# Fitting a nanobody to a Fur family peroxide stress regulator

How does a binder grip a surface where charged and oily groups sit side by side? This site on the Fur family peroxide stress response regulator from Bacillota combines a helix bearing acidic, basic and aromatic side chains with a loop region rich in aspartate. Covering polar groups strips away their water, so a binder must offer something in return.

The target sequence: MTKTRYSKQRELIYENLKARCDHPTAEIIYTELKKDNPSLSLGTVYRNLNFLADAKMIRKLDVGQTIVHFDADLSAHHHFICNECQQVYDIFYNDEIISNDAQRQTDHRIEKTDLVFSGTCKNCLKN

The starting nanobody sequence: QVQLVESGGGLVQAGGSLRLSCGASGTTFIVNTMGWYRQASGKQRELVASISLSGYAKYADSVKGRFTISRDNAKNTVYLQMNSLKPEDTAVYYCKAYLVTFSGGYDYWGQGTQVTVSS

A model of the two together, with the target as the first chain:
Amino acid sequence: MTKTRYSKQRELIYENLKARCDHPTAEIIYTELKKDNPSLSLGTVYRNLNFLADAKMIRKLDVGQTIVHFDADLSAHHHFICNECQQVYDIFYNDEIISNDAQRQTDHRIEKTDLVFSGTCKNCLKN
Amino acid sequence: QVQLVESGGGLVQAGGSLRLSCGASGTTFIVNTMGWYRQASGKQRELVASISLSGYAKYADSVKGRFTISRDNAKNTVYLQMNSLKPEDTAVYYCKAYLVTFSGGYDYWGQGTQVTVSS
């Protein structure tokens, strides 16, 4: 039935994203999965990634209006974006001090801290 | 359904090393967060180390610099390399796995493995 087949494609997309650390775009996931799943469309990949993001099972790393990247790791960690090659990297920085300082300066309850760094990655620096 | 199997515990002299392993079976899903907890006799269970899906590790202050957590997502397996062991590290070590499926998130625990560090 449609529900069973739809759940299968969502599982494939979710498990592909969980198996990697390169923060892929929807097109990268599609290209990889299409090889063994000829009925898979890019539209289906996009819809399932958006579903997973809305369900809070993955993160949408929207760092501008041109390219959306996805990350299945929901842990409290941060990202670095290379301005030269556009690769997204994990940064494992403990933001506790910064977040606590910010909390002392506001009556809002801070529930999440997301830091995004940008610059030139180690691979581009070697050039 | 999901089962965690620990191995690698035992008796070791102070200053020695052990490597714990824990494999998750009974699921086709890659486990989201994996970790190690320990419970010494008469004490509460405490976090030793955890590792996120992408490899972000957290450590208890008492083990930083001595213990290293790692994982192999293809095998759904987590490891704990324990170096420079102290008598205070003596405890039952439990593997924990946090798995998210389309029906929700679930915690699973291993049965524990004894680590004893003699002085």

Numbering runs sequentially along each chain, without an antibody scheme. All structures and outcomes here are computed predictions, and experiments might show otherwise.

At the start, the binder's CDR1 and CDR3 loops meet the target helix around Glu11 and Tyr14, while CDR2 gathers around target Asp73. Each step edits the working design, meaning the best binder so far.

## Step 1: Ser54→Arg

Does Ser54→Arg in CDR2 help or hurt binding?

Result: Neither, by prediction, so Ser54 stays. Serine hydrogen-bonds to target Asp73 through both side chain and backbone. Arginine keeps the backbone bond and reaches further across the target, touching Cys21, hydrogen-bonding to His23 and forming salt bridges with Asp71 and Asp90. Binder Tyr56 also gains contact with target Ala76. The cost of immobilizing a long, charged side chain may cancel these gains.

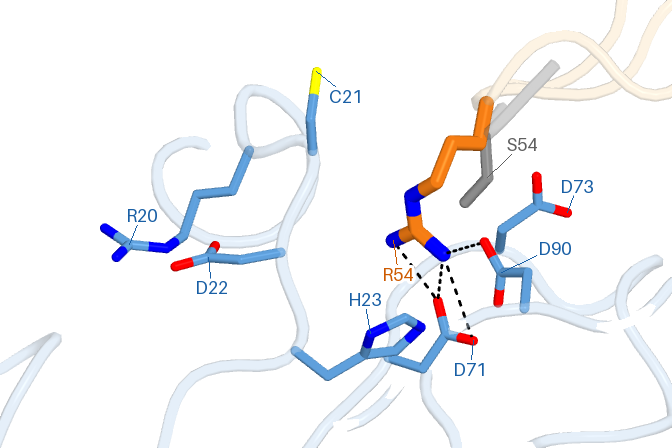
Ser54→Arg, with the old side chain gray, the new one orange, and target residues including His23, Asp71, Asp73 and Asp90 blue. Here and below, any dashes link polar atoms that lie close in one sampled model; the text goes by what most predictions agree on, which may be fewer bonds.

## Step 2: Phe29→Leu and Ser54→Gly

Does this pair, in CDR1 and CDR2, improve on the working design?

Result: No, predicted binding declines, and both edits are dropped. Phe29 lies against target Glu11, Tyr14 and Glu15, but the variant cannot be placed reliably. Leucine offers less surface and glycine lacks the hydroxyl that bonds to target Asp73, so either could be responsible.

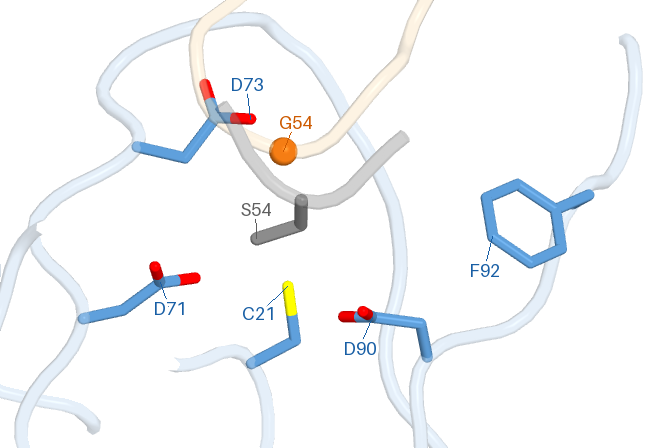
Ser54→Gly near target Cys21, Asp71, Asp73 and Asp90.

## Step 3: Phe29→Ile and Ser52→Val

Are these CDR1 and CDR2 edits favourable for binding?

Result: No, they are computed to be strongly unfavourable, and neither is kept. No dependable binding geometry emerges. Valine cannot reproduce Ser52's hydrogen bond to target Asp73, and isoleucine may cover the helix less well than a flat ring.

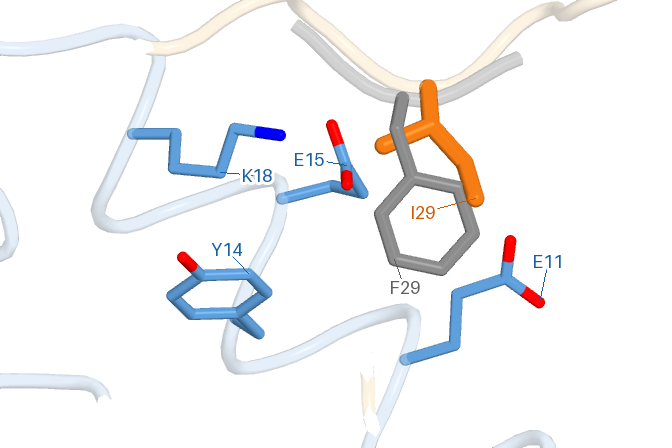
Phe29→Ile beside target Glu11, Tyr14, Glu15 and Lys18.

## Step 4: Ser54→Asn and Phe102→Leu

What would you expect these CDR2 and CDR3 edits to do to binding?

Result: They are predicted to strengthen it greatly, and both enter the working design. Asn54 trades serine's side-chain bond to target Asp73 for bonds to Asp71 and Asp90, retains the backbone bond and touches Cys21. Leu102 rests on target Arg10 and Glu11 as phenylalanine does, but loses Met57. Binder Val100 gains contact with target Tyr14 and a backbone hydrogen bond to Lys18. The credit belongs to the pair.

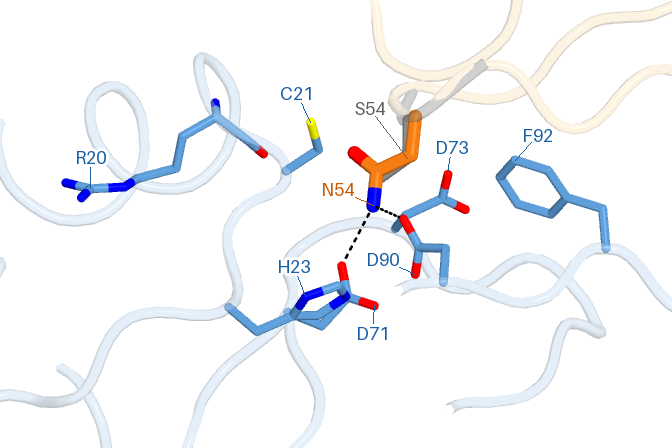
Ser54→Asn among target Cys21, Asp71, Asp73 and Asp90.

## Step 5: Gly104→Phe

Does Gly104→Phe in CDR3 help or hurt?

Result: It hurts predicted binding badly, so glycine stays. Gly104 has no steady target contact and the variant's placement is uncertain, so contacts do not explain the loss. The loop may need glycine's flexibility or lack room for a ring.

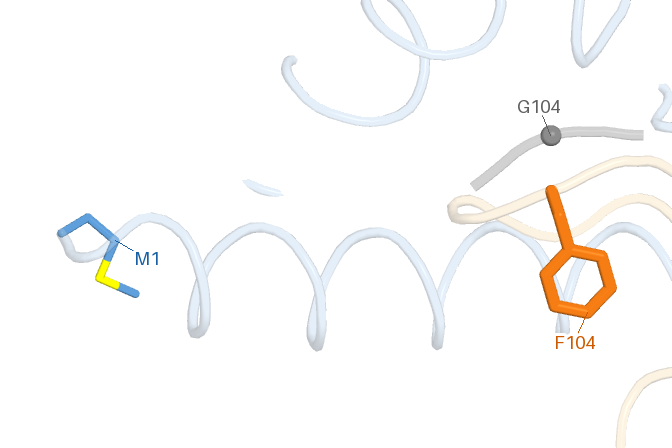
Gly104→Phe with target Met1.

## Step 6: Ser52→Thr

Does the Ser52→Thr version bind better than the working design?

Result: No, modelled binding declines, and serine remains. Threonine preserves the hydrogen bond to target Asp73 and adds contact with Ser75, so the contacts reveal no obvious penalty. Perhaps its extra methyl group crowds this part of CDR2.

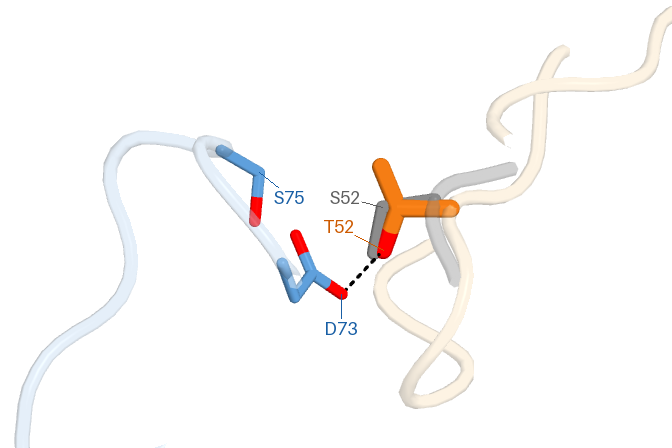
Ser52→Thr beside target Asp73 and Ser75.

## Step 7: Ile30→Thr and Leu53→Arg

Is this change to CDR1 and CDR2 favourable?

Result: No, the prediction is strongly unfavourable, and the pair is discarded. Ile30 touches target Lys18 and Ala19, while Leu53 sits against target Lys18, Ala72 and Asp73. The variant has no trustworthy placement. Plausibly, it loses nonpolar cover for the lysine's carbon chain while bringing a like charge close.

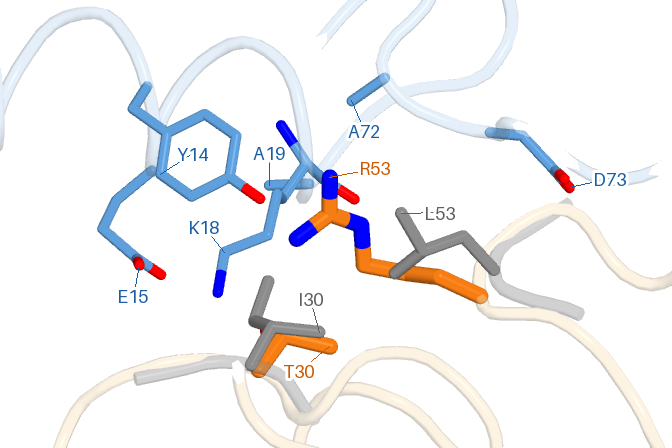
Ile30→Thr and Leu53→Arg laid onto the earlier design's pose, near target Lys18, Ala19, Ala72 and Asp73.

## Step 8: Leu102→Phe and Gly104→Glu

What might these CDR3 edits do to binding strength?

Result: They are expected to weaken it greatly, and neither carries forward. Leu102 contacts target Arg10 and Glu11, and Gly104 has no steady partner; the new contacts cannot be assigned. Restoring phenylalanine may undo part of step 4, or replacing glycine may again disturb the loop.

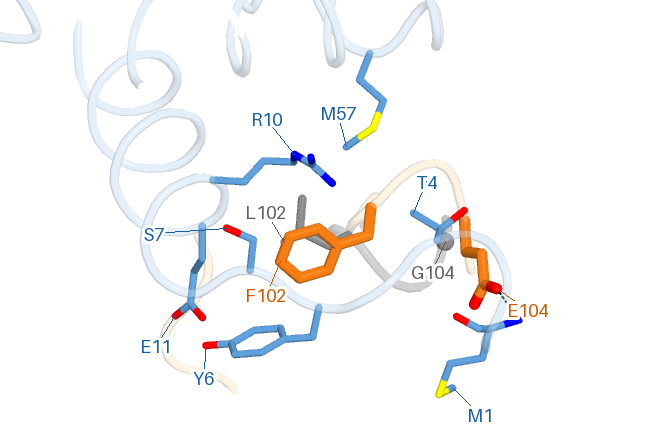
Leu102→Phe and Gly104→Glu with target residues including Arg10, Glu11 and Met57.

## Step 9: Asn54→Ser and Ser103→Asp

Do these CDR2 and CDR3 edits help or hurt?

Result: Neither, as predicted binding is about level, and the working design stands. Ser54 regains its side-chain bond to target Asp73 but gives up Cys21, Asp71 and Asp90. Binder position 103 makes no lasting contact either way. This hints that asparagine alone does not explain step 4, although Asp103 could mask a loss.

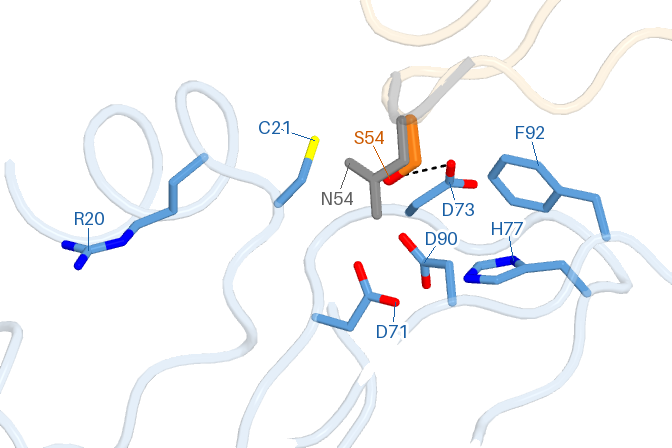
Asn54→Ser near target Cys21, Asp71, Asp73 and Asp90.

## Step 10: Asn54→His

Does Asn54→His improve on the working design?

Result: Yes, predicted binding improves, and His54 is adopted. Histidine keeps the bonds to target Asp73 and Asp90 and the contact with Cys21. It loses the Asp71 bond in this model, but bonds to the backbone of target Arg20 and presses against Asp90. A compact polar ring may fill this space better than an amide, with less flexibility to lose than arginine.

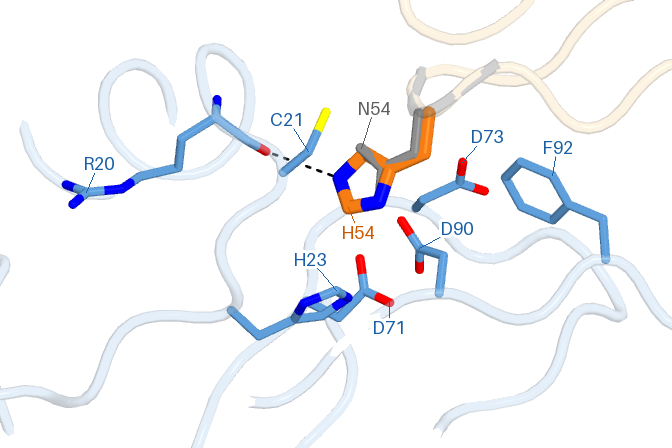
Asn54→His among target Arg20, Cys21, Asp73 and Asp90.

## Step 11: Leu53→Phe and Val100→Ile

Is enlarging these CDR2 and CDR3 side chains favourable?

Result: No, it is modelled as highly unfavourable, and both edits are dropped. Leu53 anchors to target Asp73 through its own backbone, while Val100 touches target Tyr14 and bonds likewise to Lys18. The variant finds no convincing fit. Extra bulk at either position could pull these backbone bonds apart.

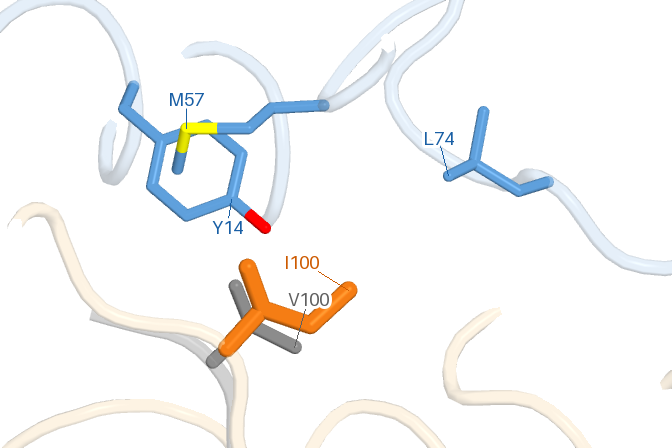
Val100→Ile near target Tyr14, Met57 and Leu74.

## Step 12: Gly55→His and Tyr56→Gln

What should these neighbouring CDR2 edits do to binding?

Result: They are predicted to strengthen it, and both join the working design. Tyr56 leans on target Ser75, His77 and Phe92. Glutamine keeps the Phe92 contact and hydrogen-bonds to target Ser75 and the Ala76 backbone. Binder position 55 only grazes target Asp73 and Phe92, before and after. The new bonds are a plausible cause, but neither edit is tested alone.

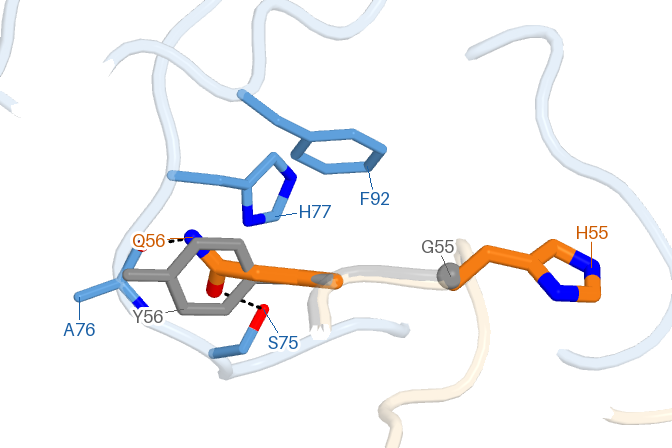
Gly55→His and Tyr56→Gln beside target Ser75, Ala76, His77 and Phe92.

## Step 13: Phe29→Arg and Leu53→Phe

Does this CDR1 and CDR2 pair help or hurt?

Result: It hurts computed binding severely and is set aside. Phe29 rests on target Glu11 and Glu15, which arginine could in principle pair with, yet no reliable complex emerges. Losing that ring, or crowding Leu53's place by target Lys18 and Ala72, may outweigh any attraction.

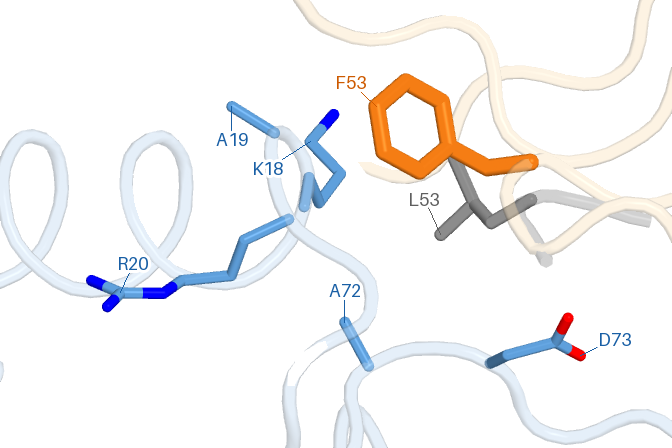
Leu53→Phe laid onto the earlier design's pose, with target Lys18, Ala72 and Asp73.

## Step 14: Ser52→Glu and Leu99→Glu

Do these glutamates in CDR2 and CDR3 improve on the working design?

Result: No, predicted binding declines, and neither is kept. Glu52 replaces a hydrogen bond to target Asp73 with a nearby like charge, which probably repels, though it touches Ser75. Glu99 loses leucine's faint contact with target Lys18. A new contact between binder Leu102 and target Met57 does not compensate.

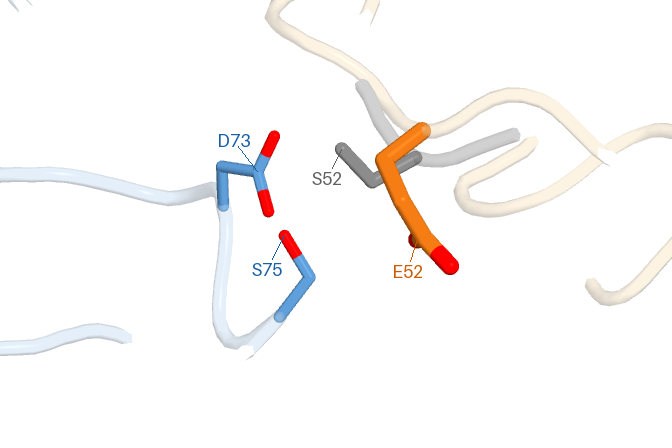
Ser52→Glu beside target Asp73 and Ser75.

## Step 15: Leu53→Phe and Val100→Pro

Are these CDR2 and CDR3 edits favourable?

Result: No, they are predicted to be very unfavourable, and the working design stands. Both original residues engage target Lys18, whereas the variant cannot be positioned with confidence. Proline may distort the CDR3 backbone. Phe53 again accompanies a large loss, but always with a second edit, so its share is unknown.

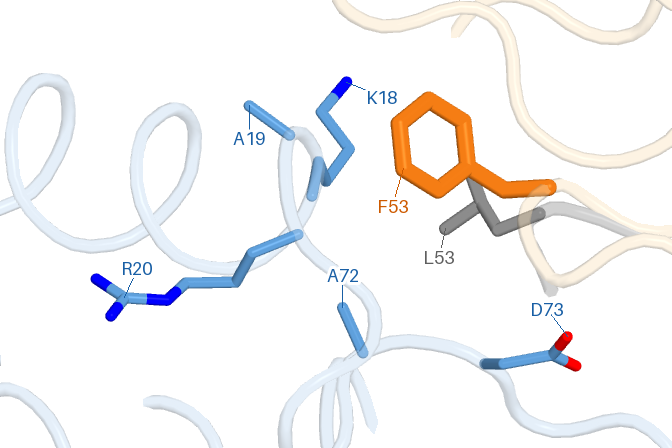
Leu53→Phe overlaid on the earlier design's pose, near target Lys18, Ala19, Ala72 and Asp73.

## The final design and what the target wants

The best design comes from step 12 and carries Ser54→His, Gly55→His, Tyr56→Gln and Phe102→Leu. It is predicted to bind far better than the start, with a confidently modelled interface.

Its sequence: QVQLVESGGGLVQAGGSLRLSCGASGTTFIVNTMGWYRQASGKQRELVASISLHHQAKYADSVKGRFTISRDNAKNTVYLQMNSLKPEDTAVYYCKAYLVTLSGGYDYWGQGTQVTVSS

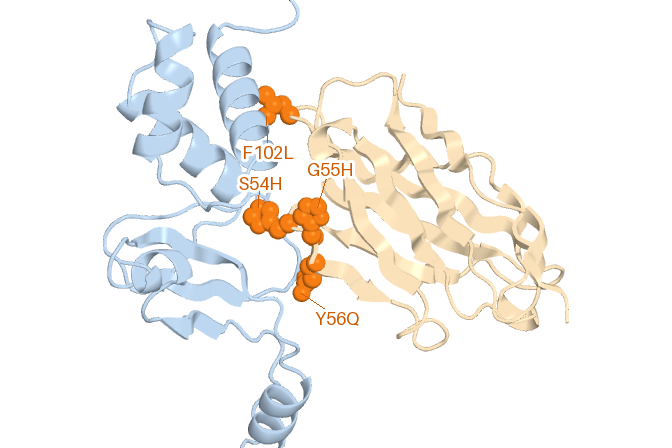
The final complex, with the target pale blue, the binder pale orange and side chains that differ from the start as orange spheres.

The predictions favour a CDR2 that meets the target's acidic patch with hydrogen bonds. Binder Ser52 and the backbones of Leu53 and His54 hold target Asp73. In the final model, the His54 ring bonds to target Asp71, Asp90 and the Arg20 backbone. Binder Gln56, favoured together with His55, extends this network to target Ser75 and Ala76.

Along the helix, the predictions favour nonpolar side chains despite the target's charges: binder Phe29, Ile30, Leu53, Val100 and Leu102. Binder Asn32, never edited, adds a hydrogen bond to target Tyr14.

They argue against branching or negative charge at binder position 52 and against replacing Gly104. Bulk or positive charge at 53 and substitutions at 29, 30 and 100 also look risky, though only paired edits support this. Extra contacts alone, even salt bridges, do not ensure better predicted binding.